The target is LOB domain-containing protein 3, from Pentapetalae.

Target sequence: MGLQSVSRGRTHQPCAACRMLRRRCDSSCILAPYFPCDEMDKFAKVHNVFGASNVIKMIQIVEERNREDAVKALVYEATARIRDPVYGSTGAICQLQKMVQELKMQL

Starting antibody Fv, numbered sequentially along each chain: VH: EVQLLESGGGLVQPGGSLRLSCAASGFTFDDTLMAWVRQAPGKGLEWVSRILLDGSFIHYADSVKGRFTISRDNSKNTLYLQMNSLRAEDTAVYYCAGDVDDDDDDDDYYEGPVLFHWGQGTLVTVSS VL: DIQMTQSPSSLSASVGDRVTITCRASQSIDDYLAWYQQKPGKAPKLLIYKASTLQTGVPSRFSGSGSGTEFSLTISGLQPDDFATYYCQQTDQLVWTFGQGTKVEIK

Predicted structure:
């Protein structure tokens, strides 16, 4: 009998992003590597500043090898915006556009 | 079966305080998103506040920030809204709502935060 | 904040009619959109989430479509039970916003 056994003692925890977005988190989740389940503050910051759809799109368009750096940049920018709200929603849009151009140049 | 039951509404003077409660049953309360949504008489829906998990992720609408405090007691399956410095524009029906669907169907029910269940609402009137 | 604009604000229709309500977001929200039905004196009831997914127990005459900034709710073959007010809601950002509502009345 060549069946794979399922571990009954292991509970899959949704990553921080999926927990906050209230969506299923499986092994193919694009967000899980960058927002582990114990880092809810990290995702909350980028979600608050950029919105969920923009964060997901930014990660999707970047090659996997560059995604960790892209996420670090998003978190840094979001953290800076929370500390200095002078950029507002207009400033966040401009910064996001700038980050997209920088990431595209790395491709 | 999921049930949400609000209480604590009433008549209060401007500058006064009220505490709303929402008793929850029929689901695992501890890992849920809970929210307060209000509706002024004859008006649309307005989100007030949201709380996730054990209270570590709390957000407020700008119109209530600094005056309202959302909290939850997971041991009692109860959501709270402490409302201070009340104003006439806070007059509304206040709904308790949650994102839990205990259906064992496919995981489609976790496709974004969605207010699956609503209480009947409790009326808060702020008037001299 | 993401503004949600519904159109029309009210409409009159007859039983059997096809009605369409639209909802426009001030910025892209991908498909993070829900539709609610509310009858006088009652709490809102979820109809559709993720722009197009029908909640369990909602009649199949209800359908949702759209993504990005433009969304619609369609009722095919309006029934007496469908005369109510309908609200869209975005959940893309942490600050949730509702449309102003669309009242559907008997002609």

Nothing here was measured in an experiment; the structures and binding effects are all computational predictions.

The first step, heavy L53D with light Y32W, is predicted to be favorable. The starting antibody has no reliable binding pose, but now Asp53 in CDR-H2 forms salt bridges with the target's Arg19 and Arg22, while Trp32 in CDR-L1 rests against target Arg23. An acid complements arginines as leucine cannot, and tryptophan offers a broad packing surface, though the step doesn't separate their contributions. Both enter the working design.

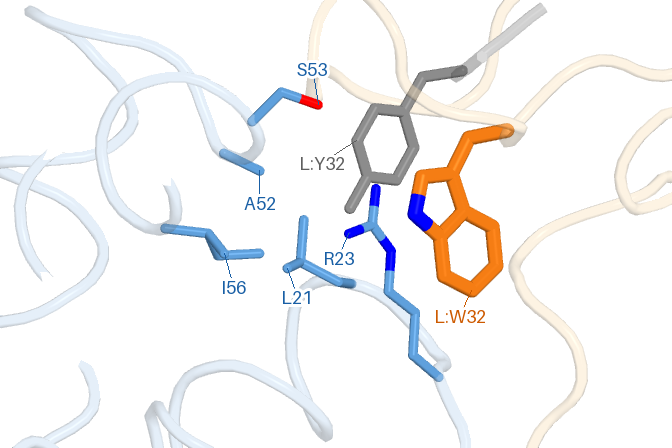
Light Y32W near target Leu21, Arg23, Ala52 and Ser53, with the old side chain gray, the new one orange and the target's residues blue. Here and below, any dashes link polar atoms that lie close in one sampled model; the text counts only contacts that most of the models share.

Light Q93K, in CDR-L3, is expected to improve binding. Gln93 only grazes target His47, Phe50 and Gly51, whereas Lys93 packs against Phe50 and Gly51 and hydrogen-bonds to the backbone of Val49. Lysine's long hydrocarbon stem and terminal amine probably suit this combination of jobs. Light Trp32 loses its contact with Arg23, but the edit is kept.

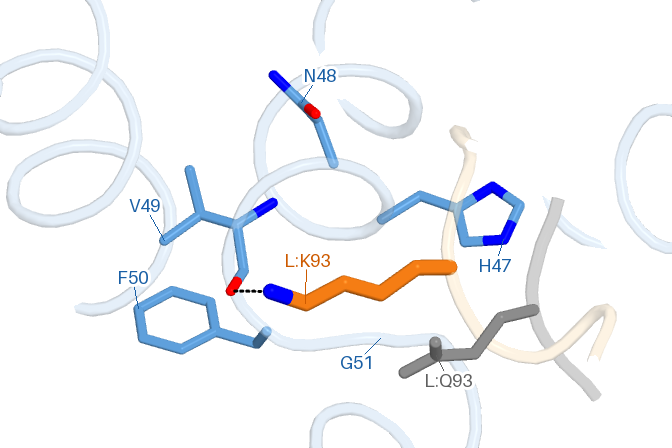
Light Q93K beside the target stretch from His47 to Gly51.

With heavy P113S, predicted binding appears unaffected. Pro113 in CDR-H3 lies against target Arg22, and serine merely brushes Met20, Leu21 and Arg22. That packing seems to contribute little, and the working design keeps proline.

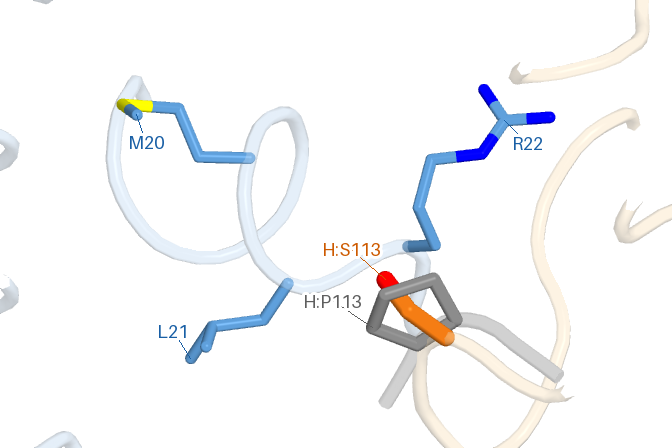
Heavy P113S next to target Met20, Leu21 and Arg22.

The binder with light S28K is a weaker predicted hit than the working design. Ser28 in CDR-L1 makes a backbone hydrogen bond to target Ser53. With lysine, that bond is gone and a positive charge sits close to target Lys57, so repulsion is a likely cause. Serine stays.

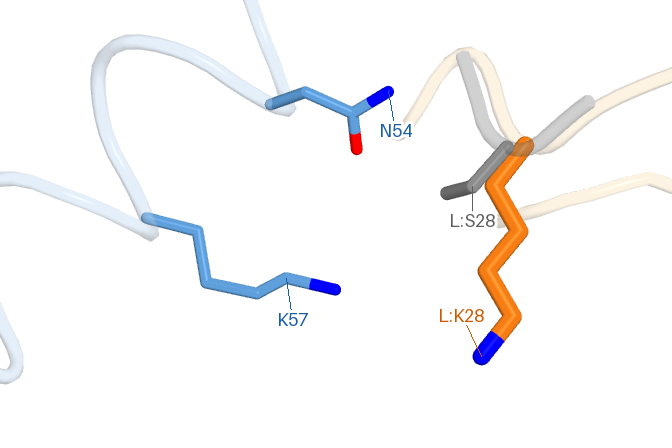
Light S28K near target Asn54 and Lys57.

Carrying heavy L33V/D53N, the binder forms a weaker modelled interaction than the working design does. Valine at CDR-H1 position 33 still packs against target Arg22, as leucine did. Asn53 is about the size of aspartate but uncharged, and it holds no lasting contact in place of the salt bridges to Arg19 and Arg22. The missing charge is the likelier culprit, although the edits come together. Neither is kept.

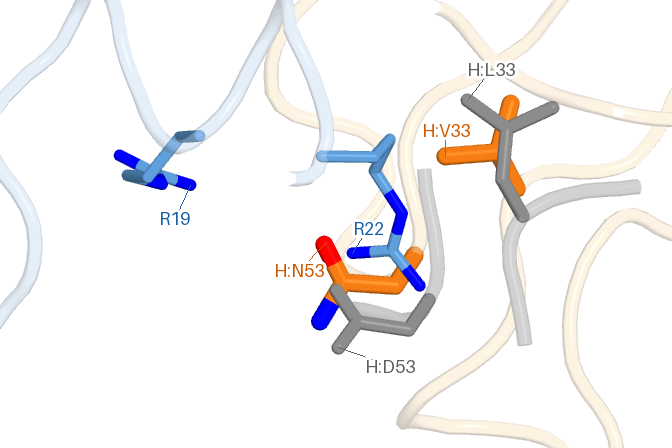
Heavy L33V/D53N with target Arg19 and Arg22.

After heavy D31S, the binder is predicted to have about the same affinity as the working design. Both residues at this CDR-H1 position bond to target Arg22 through their own backbone, which presumably makes the side chain easy to swap. Asp31 remains.

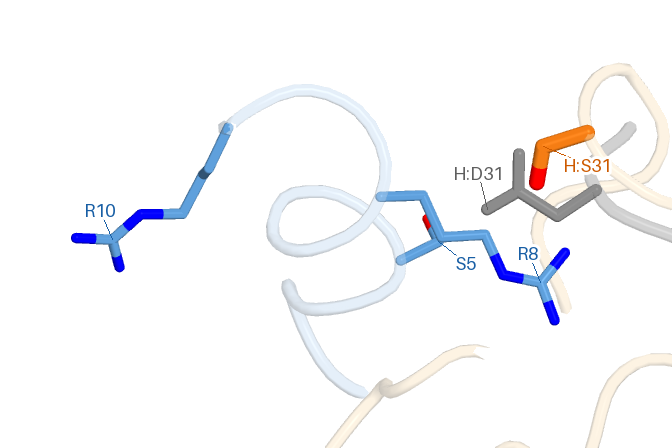
Heavy D31S near target Ser5, Arg8 and Arg10.

Heavy D53Q is computed to be strongly unfavorable. Where Asp53 pairs with target Arg19 and Arg22, glutamine leaves the antibody without a trustworthy pose. This edit stands alone, so it shows that position 53 matters. Leucine, asparagine and glutamine all appear in poorer designs, which suggests a need for negative charge that an amide cannot meet. Aspartate stays.

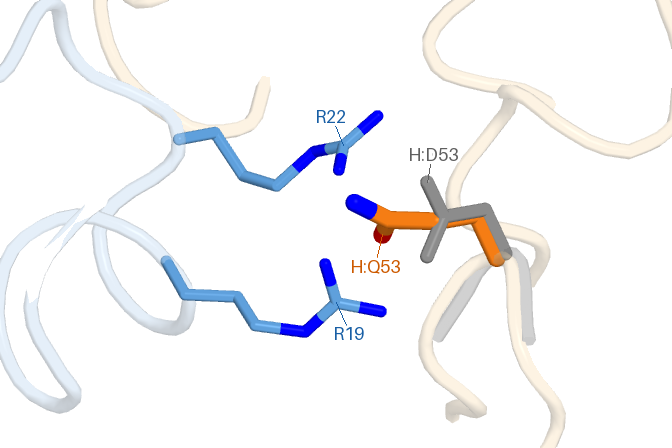
Heavy D53Q, laid onto the earlier design's pose, beside target Arg19 and Arg22.

Heavy F57Y with light W32I is expected to weaken binding. In CDR-H2, Phe57 packs against target Met40, and tyrosine extends that contact to Met20. On the light chain, Trp32 by now rests on target Leu21, which the smaller isoleucine fails to hold. Light Gln27 also loses its bond to the Phe50 backbone, and light Asp92 loses its Gly51 packing and its backbone pairing with Ala52. The losses cluster on the light chain, casting suspicion on W32I without proving the case. Both edits are dropped.

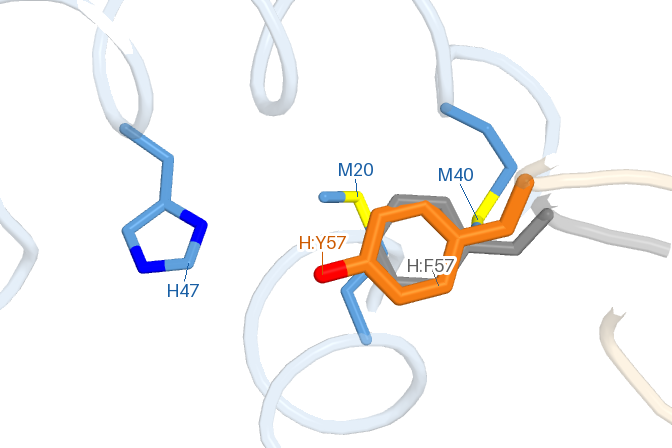
Heavy F57Y with target Met20, Met40 and His47.

In the presence of light D92T, modelled binding appears diminished. Asp92 in CDR-L3 packs against target Gly51, Ala52 and Ser53, and hydrogen-bonds to the backbones of Ala52 and Ser53 and to the Ser53 side chain. A carboxylate is well suited to backbone NH groups exposed at the start of a helix, and threonine probably cannot copy that fit. It retains only a backbone bond to His47, while light Gln27 and Lys93 lose their hold on Val49 and Phe50. Asp92 stays.

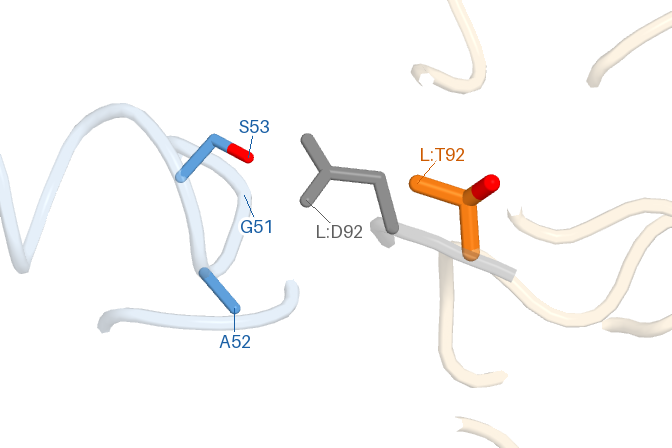
Light D92T against target Gly51, Ala52 and Ser53.

The binder with heavy F57L and light D92Y is a far weaker predicted hit than the working design. No dependable pose remains, so neither Phe57's packing on target Met40 nor Asp92's network has a counterpart to inspect. Since threonine already does harm at 92, a bulky tyrosine there is a plausible cause, but losing the ring at 57 may contribute. Neither edit carries forward.

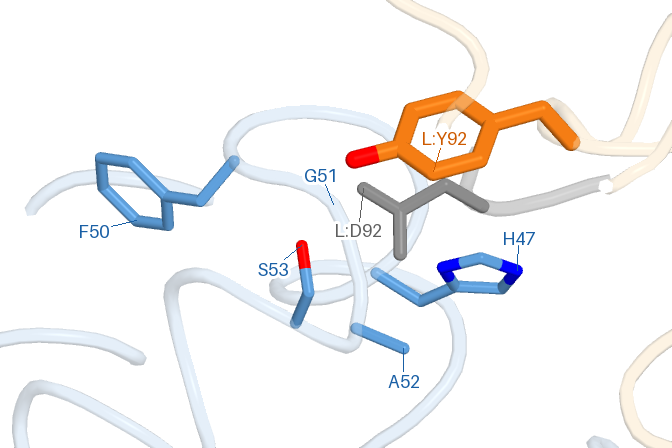
Light D92Y near target His47 and Phe50 through Ser53.

Carrying heavy E111S, the binder roughly matches the working design in computed binding. Glu111 in CDR-H3 hardly reaches target Arg22. Serine gains a hydrogen bond to Arg23, while light Lys93 slips off Gly51. These small changes may offset each other, and glutamate is retained.

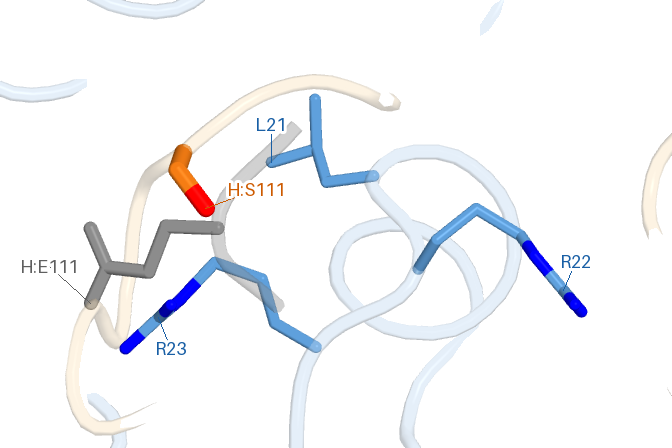
Heavy E111S beside target Leu21, Arg22 and Arg23.

After heavy D31Y with light S28I, predicted affinity is on par with the working design. Tyr31 preserves the backbone bond to target Arg22 and adds packing on Arg8. Ile28 gives up serine's bond to Ser53 and only skims Ser53, Asn54 and Lys57, but light Asp30 picks up hydrogen bonds to Ser53. Tolerance of a neutral residue at 28 fits the idea that lysine's charge was the trouble, though the paired edit clouds the comparison. Neither is adopted.

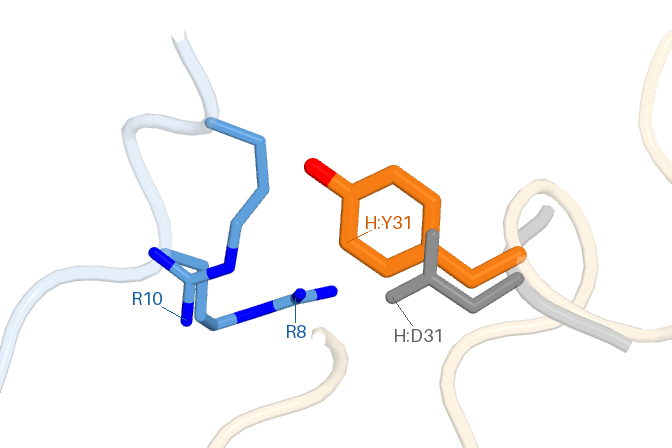
Heavy D31Y near target Arg8 and Arg10.

Light W32I on its own is predicted to be unfavorable. Tryptophan's packing on target Leu21 again disappears with nothing to replace it, and the pose shifts. Heavy Phe57 leaves Met40, light Gln27 loses the Phe50 backbone, and light Asp92 comes off Gly51. The large ring apparently helps seat the whole Fv, and this edit could account for the earlier loss alongside F57Y. Trp32 stays.

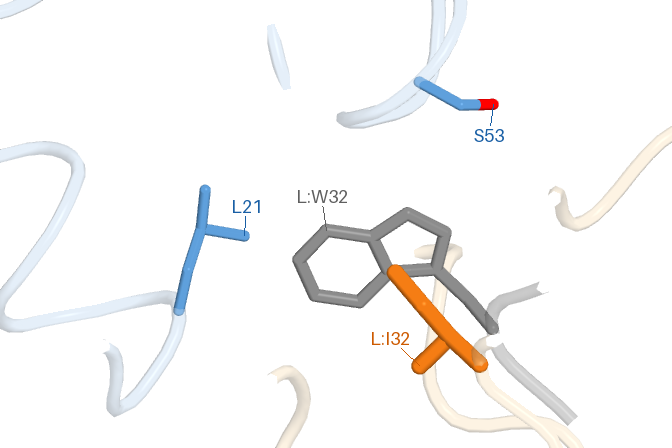
Light W32I with target Leu21 and Ser53.

Light L94P, in CDR-L3, is expected to improve binding greatly. Leucine and proline both pack against target His47 and Asn48, so the local contacts don't explain the gain. Proline restricts the backbone and may hold the loop bearing Asp92 and Lys93 in a useful shape. Elsewhere, heavy Asp31 gains packing and a salt bridge with target Arg8, heavy Asp107 makes a backbone bond to Arg10, and light Asp92 stops packing on Ser53. Pro94 joins the working design.

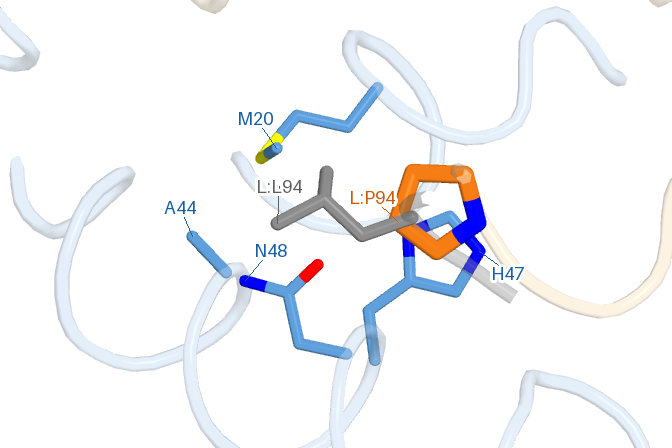
Light L94P near target Met20, Ala44, His47 and Asn48.

With heavy Y109F, modelled binding appears unchanged. Tyr109 in CDR-H3 lies against target His12, Arg24 and Cys25, while phenylalanine makes only glancing contact with Arg10 and Arg24. Light Asp92 regains its packing on Ser53. Neither the hydroxyl nor the tyrosine's packing seems essential, and the edit is left out.

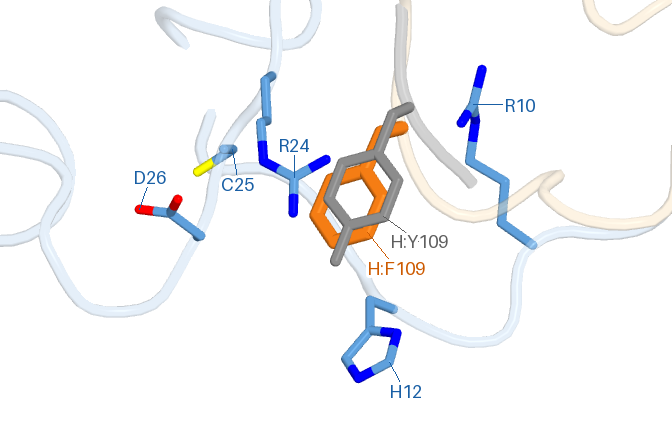
Heavy Y109F among target Arg10, His12, Arg24, Cys25 and Asp26.

The binder with heavy F57Y and light D30G is a stronger predicted hit than the working design. Phe57 at this point packs against target Met20, Met40, Asp41 and Ala44. Tyrosine keeps Met20 and Ala44, and both packs against and hydrogen-bonds to His47, a bond that phenylalanine's side chain cannot make. In CDR-L1, Asp30 scarcely meets Ser53, whereas Gly30 bonds to it through the backbone, perhaps because glycine lets the loop settle closer. Light Ser28 gains a backbone bond to Asn54, and light Asp92 packs on Ser53 again. The heavy-chain contacts with Arg8 and Arg10 vanish, suggesting they are dispensable. Both edits are kept, and the credit cannot be divided between them.

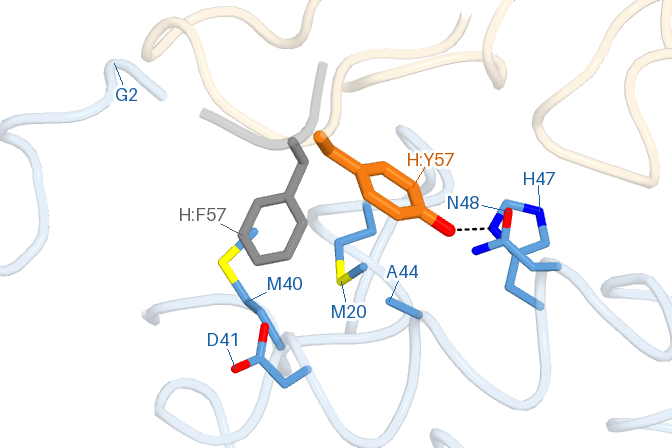
Heavy F57Y near target Met20, Met40, Asp41, Ala44, His47 and Asn48.

The best design overall carries heavy L53D/F57Y and light D30G/Y32W/Q93K/L94P. It has a confidently modelled interface and is predicted to bind far better than the starting antibody.

Final sequence: VH: EVQLLESGGGLVQPGGSLRLSCAASGFTFDDTLMAWVRQAPGKGLEWVSRILDDGSYIHYADSVKGRFTISRDNSKNTLYLQMNSLRAEDTAVYYCAGDVDDDDDDDDYYEGPVLFHWGQGTLVTVSS VL: DIQMTQSPSSLSASVGDRVTITCRASQSIGDWLAWYQQKPGKAPKLLIYKASTLQTGVPSRFSGSGSGTEFSLTISGLQPDDFATYYCQQTDKPVWTFGQGTKVEIK

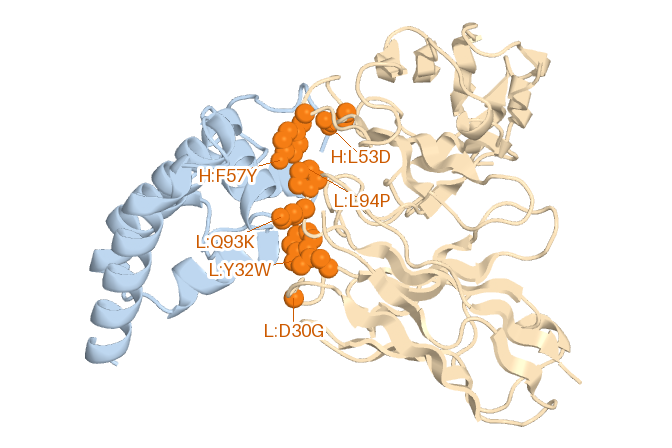
The whole final complex, with the target pale blue, the binder pale orange and the side chains that differ from the start as orange spheres.

The predictions favor a binder that grips two patches of this target. Around target Arg19 and Arg22, they favor negative charge, above all aspartate at heavy 53, accompanied in the final model by heavy Asp54 and Asp99. Along the target stretch from His47 to Asn54, they favor a close fit to the backbone: aspartate at light 92 for the start of the helix, lysine at 93 to reach Val49 and Phe50, and proline at 94 against His47 and Asn48. A large aromatic at light 32 bridges the patches, with tryptophan touching Leu21, Ala52 and Ser53. Tyrosine at heavy 57 and glycine at light 30 are favored as a pair.

Heavy 31, 109, 111 and 113 tolerate the substitutions tried, with no predicted gain. The changes to avoid are a neutral residue at heavy 53, the loss of aspartate at light 92, a smaller aliphatic side chain at light 32, and a positive charge at light 28, next to the target's Lys57.